Engineer: An isoleucine on one strand of our target, a bacterial CheW-like domain-containing protein, draws several side chains of a 65-residue minibinder around it. Here are the sequences.

Target: MQEETKVTVIRISKRLFAVEIKFIREVLPLPKVTRLPNVEPQFYGVFNLRGRIIPLVDIAPVLGLGKQKVEDDFFVVICEVNGKISGLLTEKVLDMRILESELLRIPENDIEENMLPFISSVYKKGKSEPIFVLDMTAVFESSELNKYRFE

Starting binder: NKIYLRITKRKDGYVTGEFIFVYNDKKYNKKKKKPALPITSKDIDKVLKQAKKLAKILDWELIIE

Modelled complex:
Amino acid sequence: MQEETKVTVIRISKRLFAVEIKFIREVLPLPKVTRLPNVEPQFYGVFNLRGRIIPLVDIAPVLGLGKQKVEDDFFVVICEVNGKISGLLTEKVLDMRILESELLRIPENDIEENMLPFISSVYKKGKSEPIFVLDMTAVFESSELNKYRFE
Amino acid sequence: NKIYLRITKRKDGYVTGEFIFVYNDKKYNKKKKKPALPITSKDIDKVLKQAKKLAKILDWELIIE
Repeated sequence: MQEETKVTVIRISKRLFAVEIKFIREVLPLPKVTRLPNVEPQFYGVFNLRGRIIPLVDIAPVLGLGKQKVEDDFFVVICEVNGKISGLLTEKVLDMRILESELLRIPENDIEENMLPFISSVYKKGKSEPIFVLDMTAVFESSELNKYRFE
Repeated sequence: NKIYLRITKRKDGYVTGEFIFVYNDKKYNKKKKKPALPITSKDIDKVLKQAKKLAKILDWELIIE
């Protein structure tokens, strides 16, 4: 039996990324955020979600893509990985879909080198733009995010 | 940098925690901030737990008022 890769497709820095739904807890429009100075670019701020303080992170710097220009129409994808929870800032949430395993490729030197450690596979179907499947464990365990100990 | 947690108890038994973030940022002349990020719960320990988590994530000193 082949395992299905069920994902939500998001847009970060004009590129398409996929997050496996097993890591996703909730998707919301960008809430009112408490911004804090003197933090690294990946740490956008915090907000209160039903009594739980959730850190908001911009993973674009982690991927080597530079800080996103956050707008009021952004979304937050609440993710949990190995007991750690964070909201990912995204420009847009496109859809949920199943990625055919035969169209998944191992990442190679044809993607940005700084992204490579954080991409588990690349999905390409015909002439459509590629979708980079995030290695969520690698992202959450990156030195950039571990600095703030997102528990 | 310091986080002050101000706890207010309501007549109905709920508690509200509000956070005051105090930092030295001479670039924008922001040394203290208005109370923010209100958390309301029937259980003060839940409010304290969230405050301690925030302080740990930021590596800031937590002061409970």

What surrounds that isoleucine?

Analyst: It is the target's I53, with V46 and P55 on the same strands, the basic R52 next door, and loops carrying T34, L36 and P37. Every structure and outcome here is computed, with no binder made or tested. Each round is compared with the best design so far.

Engineer: What do the binder edits A36D and Q50E do in round one?

Analyst: Together they are predicted to be advantageous, and both carry forward. In a binder loop, A36 only grazes the target's T34, whereas D36 hydrogen-bonds to it. On the helix, E50 keeps the glutamine's contact with target R52 and its hydrogen bond to the I53 backbone. The binder's Y23 and Y28 also gain contacts around target P37, though K56 loses a salt bridge. This round cannot divide the credit.

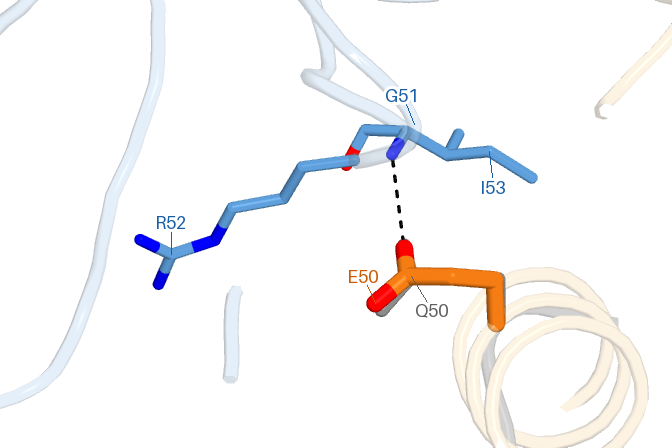
Q50E beside target G51, R52 and I53, with the old side chain gray, the new one orange and target residues blue. Each close-up shows one of several predicted models, with close polar atoms joined by dashes; the text goes by what most predictions agree on, which may be fewer bonds.

Engineer: What about L37I, in the same binder loop?

Analyst: It is predicted to be damaging. Leucine lies against target V46, F47, N48 and I53, while isoleucine keeps only V46 of these and picks up T34. Branching nearer the backbone probably suits this spot less well.

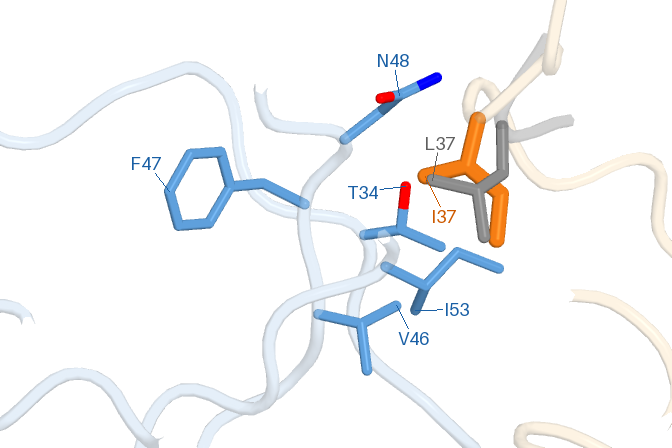
L37I with target T34, V46, F47, N48 and I53.

Engineer: And F19D with E50K?

Analyst: The pair is predicted to be severely damaging, leaving no reliable binding mode. F19, on a binder strand, normally covers target I53, a poor job for aspartate, and lysine would bring positive charge near target R52. Either could be responsible.

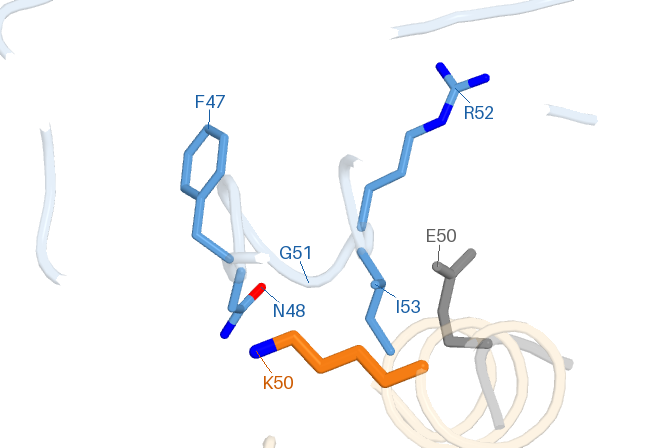
E50K laid onto the earlier design's pose, near target G51, R52 and I53.

Engineer: How does L54V fare on the helix?

Analyst: The prediction is that it is damaging. Leucine reaches target V46 and I53, but valine reaches only I53, and the binder's F19 loses that residue too. The shorter side chain seems to underfill the hydrophobic patch.

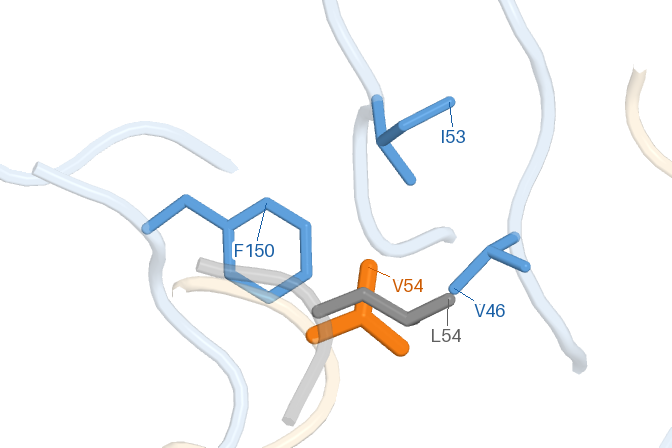
L54V with target V46, I53 and F150.

Engineer: What if D36A restores the original alanine?

Analyst: That is predicted to be highly damaging. Alanine cannot make the hydrogen bond to target T34, and the binder's placement becomes uncertain. This isolates D36 as valuable in the present design, although the contacts hardly explain so large an effect.

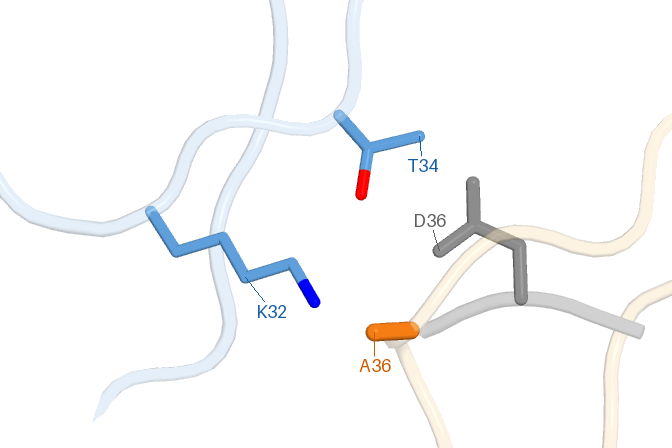
D36A beside target K32 and T34.

Engineer: What happens with K53F on the binder's helix?

Analyst: This edit is predicted to be advantageous and joins the best design so far. The lysine sits near the like-charged target R52, while phenylalanine rests against target I53, P55, F150 and E151. Relieving repulsion and adding nonpolar contact probably both help.

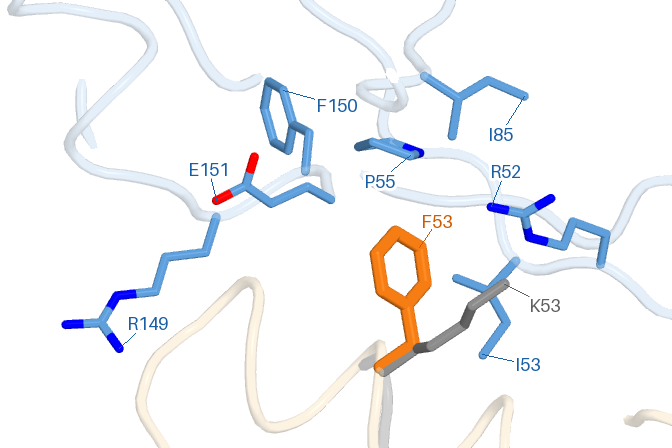
K53F among target R52, I53, P55, F150 and E151.

Engineer: And E50R together with I57F?

Analyst: They are predicted to be very damaging, with no dependable pose. By now the binder's E50 forms a salt bridge with target R52, which arginine would repel. Farther along the helix, a ring might crowd target P55, Y148 and F150, where I57 sits. The two effects cannot be separated.

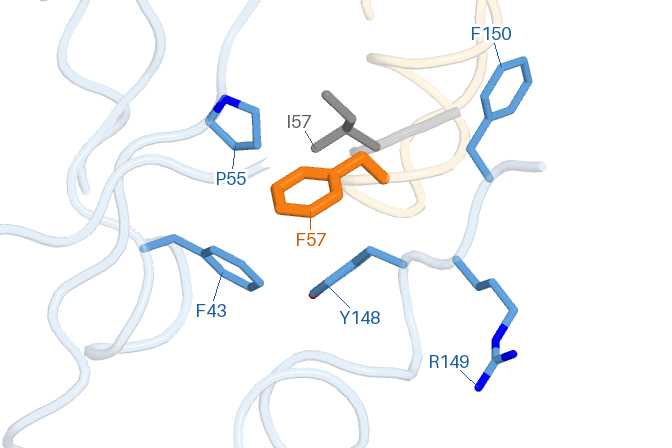
I57F with target F43, P55, Y148 and F150.

Engineer: What does D36E do?

Analyst: It is predicted to be tolerated, with essentially no change, so D36 stays. Glutamate touches target T34 without the hydrogen bond. That bond therefore looks dispensable, and the advantage over alanine may lie in reach or charge.

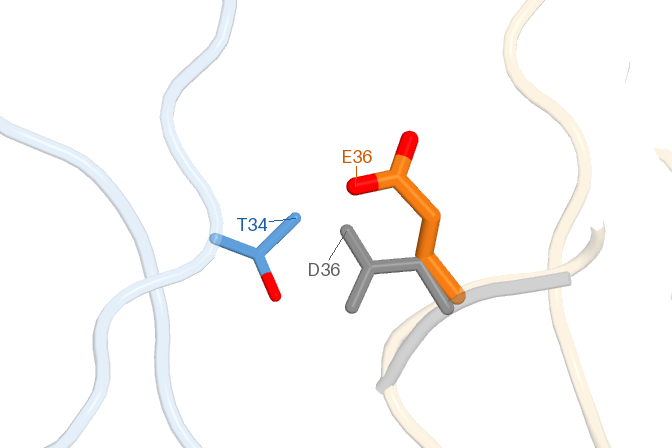
D36E beside target T34.

Engineer: How about L37F?

Analyst: Phenylalanine there is predicted to be strongly damaging. No convincing pose remains to replace leucine's fit against target V46, F47, N48 and I53. The ring may be too bulky for that space.

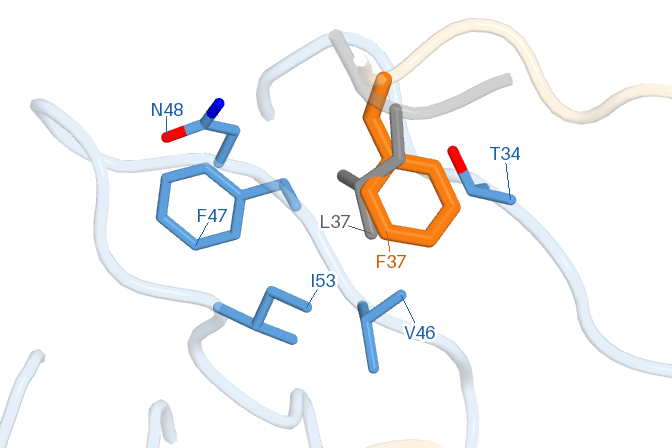
L37F with target T34, V46, F47, N48 and I53.

Engineer: And L37R?

Analyst: This too is predicted to be severely damaging, and the complex cannot be modelled with confidence. A long, charged side chain is presumably a poor substitute for leucine against target V46 and I53.

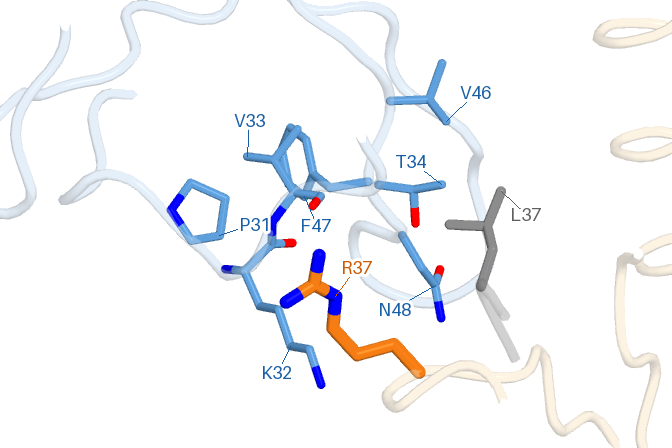
L37R laid onto the earlier design's pose, near target T34, V46, F47 and N48.

Engineer: What about L37M?

Analyst: It is predicted to be highly damaging. Methionine keeps target V46 and F47 and adds T34, but loses N48 and I53, while the binder's Y28 leaves target P37 and N38. Hydrophobicity alone appears insufficient, and leucine's shape seems to matter.

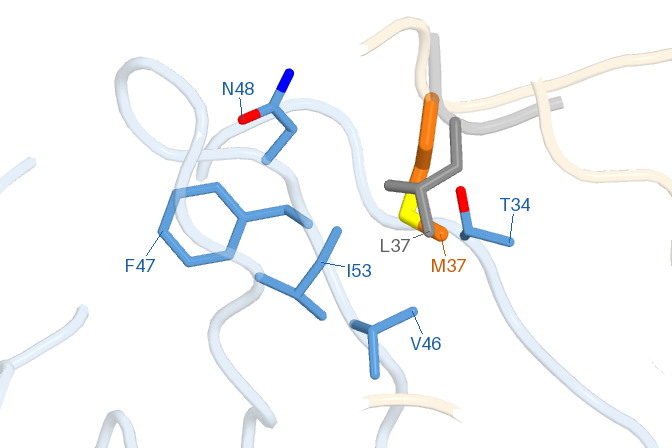
L37M with target T34, V46, F47, N48 and I53.

Engineer: How do Y28T and K56S fare together?

Analyst: The combination is predicted to be very damaging. In its binder loop, Y28 leans on target P37 and N38, where threonine makes no lasting contact. On the helix, K56 touches target R149 and hydrogen-bonds to the E151 backbone, while serine only brushes R149. Both shorter side chains give up contacts, so neither can be singled out.

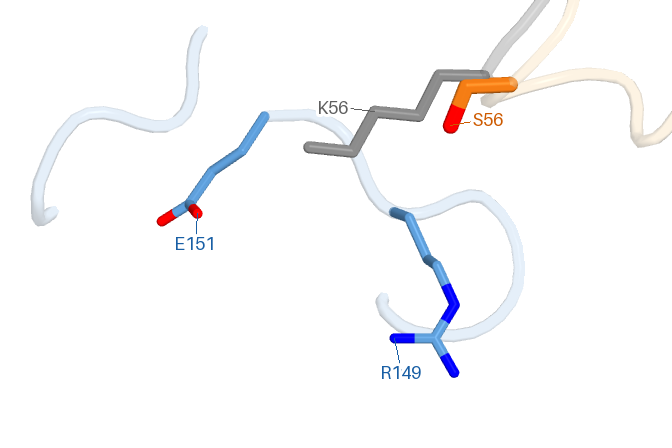
K56S beside target R149 and E151.

Engineer: What does I57L do on the helix?

Analyst: It is predicted to be strongly advantageous and carries forward. Leucine keeps target P55 and trades Y148 and F150 for K147. The binder's F53 lets go of target F150, and E50 gains a salt bridge with target R149. Leucine may let the target's C-terminal stretch settle more favorably, and it generally suits helices better than isoleucine.

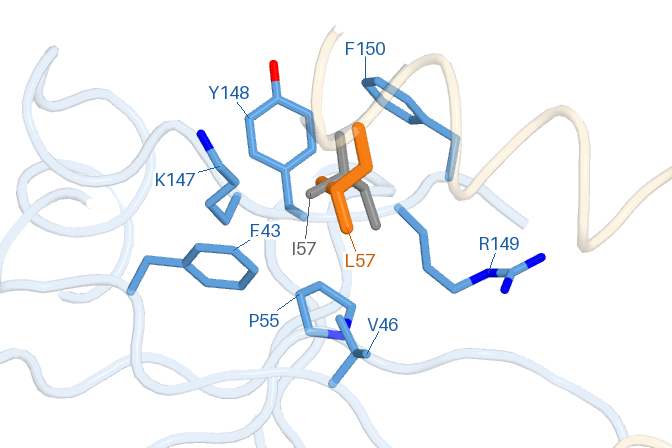
I57L among target P55, K147, Y148, R149 and F150.

Engineer: And E50Q, back to the starting residue?

Analyst: The reversal is predicted to be severely damaging. Glutamine keeps the hydrogen bond to the target's I53 backbone and even adds contact with G51 and F150, but the salt bridge to R149 goes. That points to the value of negative charge between the target's arginines.

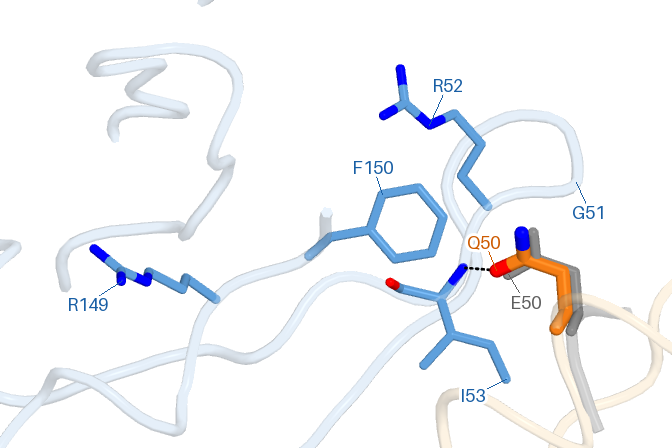
E50Q with target G51, R52, I53, R149 and F150.

Engineer: What about L54F?

Analyst: It is predicted to be highly damaging. The ring still touches target V46 and I53, but the binder's L37, F53 and L57 lose target V46, Y148 and K147 respectively. Phenylalanine seems to displace its neighbors, where valine falls short.

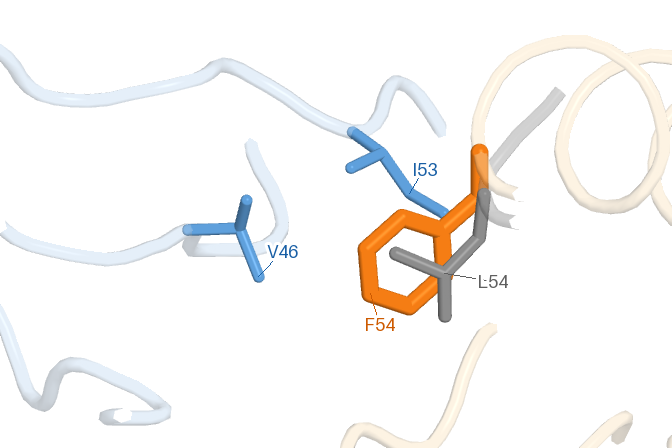
L54F against target V46 and I53.

Engineer: How does L37K with E50T turn out?

Analyst: The two are predicted to be very damaging, with no trustworthy arrangement of the chains. Lysine puts charge where leucine meets target V46 and I53, and threonine cannot form glutamate's salt bridge with target R149. Either might suffice.

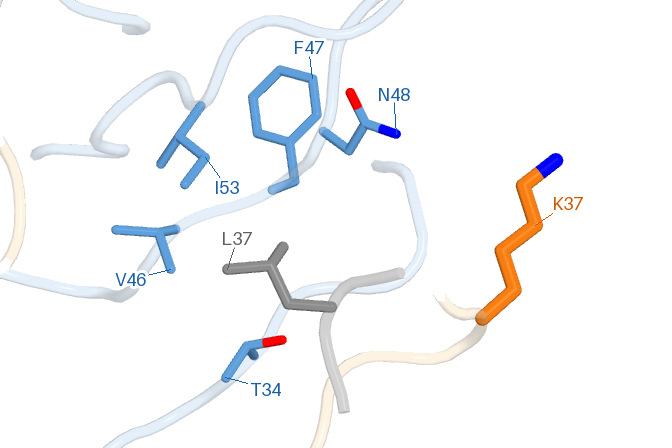
L37K laid onto the earlier design's pose, near target V46, F47, N48 and I53.

Engineer: And F21A, on the binder's second strand?

Analyst: Alanine is predicted to be strongly damaging. The ring covers target T34 and L36, which alanine cannot steadily reach. Despite some new contacts elsewhere, the binder's Y23 loses its hydrogen bond to target P37, and Y28 loses P37 and N38. F21 probably supports that whole edge of the interface.

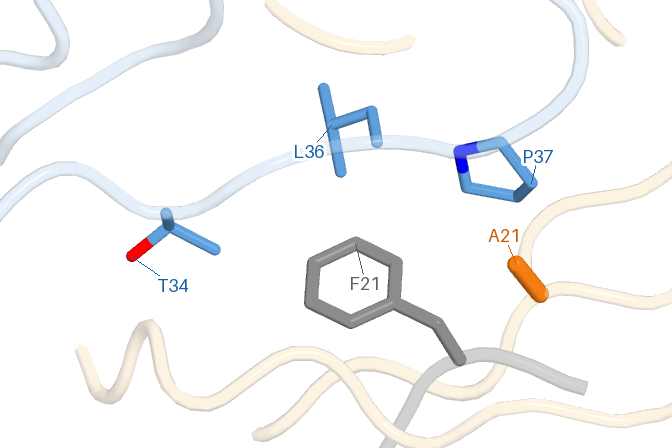
F21A with target T34, L36 and P37.

Engineer: What do D36E and E50D do together?

Analyst: They are predicted to be severely damaging. E36 again touches target T34 without a hydrogen bond. D50 keeps the bond to the target's I53 backbone but pairs with R52 instead of R149. The binder's F53 loses target I53 and Y148, and its K46 approaches the like-charged R52. Since D36E alone is tolerated in an earlier design, the shorter acid at 50 is the likelier cause, though it is not isolated.

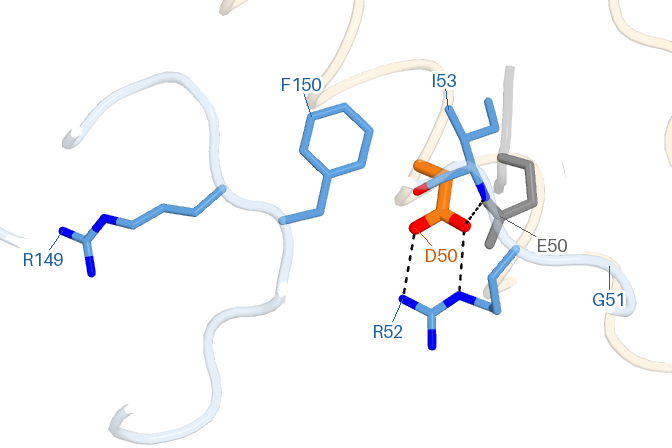
E50D with target G51, R52, I53, R149 and F150.

Engineer: Which design comes out best overall?

Analyst: The one from round thirteen, carrying A36D, Q50E, K53F and I57L. It is predicted to be far better than the start, with a confidently modelled interface.

Final binder: NKIYLRITKRKDGYVTGEFIFVYNDKKYNKKKKKPDLPITSKDIDKVLKEAKFLAKLLDWELIIE

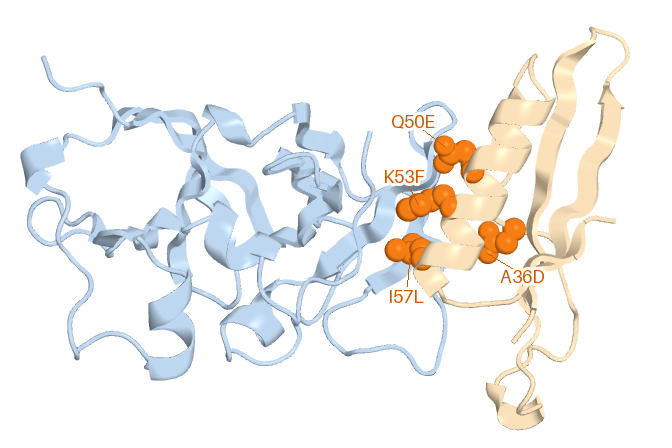
The whole final complex, with the target pale blue, the binder pale orange and side chains that differ from the start as orange spheres.

Engineer: So what does this target want from a binder?

Analyst: The predictions favor closely fitted nonpolar side chains around target V46, I53 and P55: leucine at binder positions 37, 54 and 57, and phenylalanine at 53. They favor keeping the ring of binder F21 over target T34 and L36, and an acid at binder 36 beside T34. At binder 50 they favor glutamate, which reaches both the target's I53 backbone and R149. The binder's F19, Y28 and K56 are best kept too, though they are changed only in pairs.

They disfavor positive charge near target R52, loss of the charge at binder 50, and alanine at binder 21 or 36. At binder 37 and 54, every replacement tried for leucine is predicted to be damaging, even the hydrophobic ones.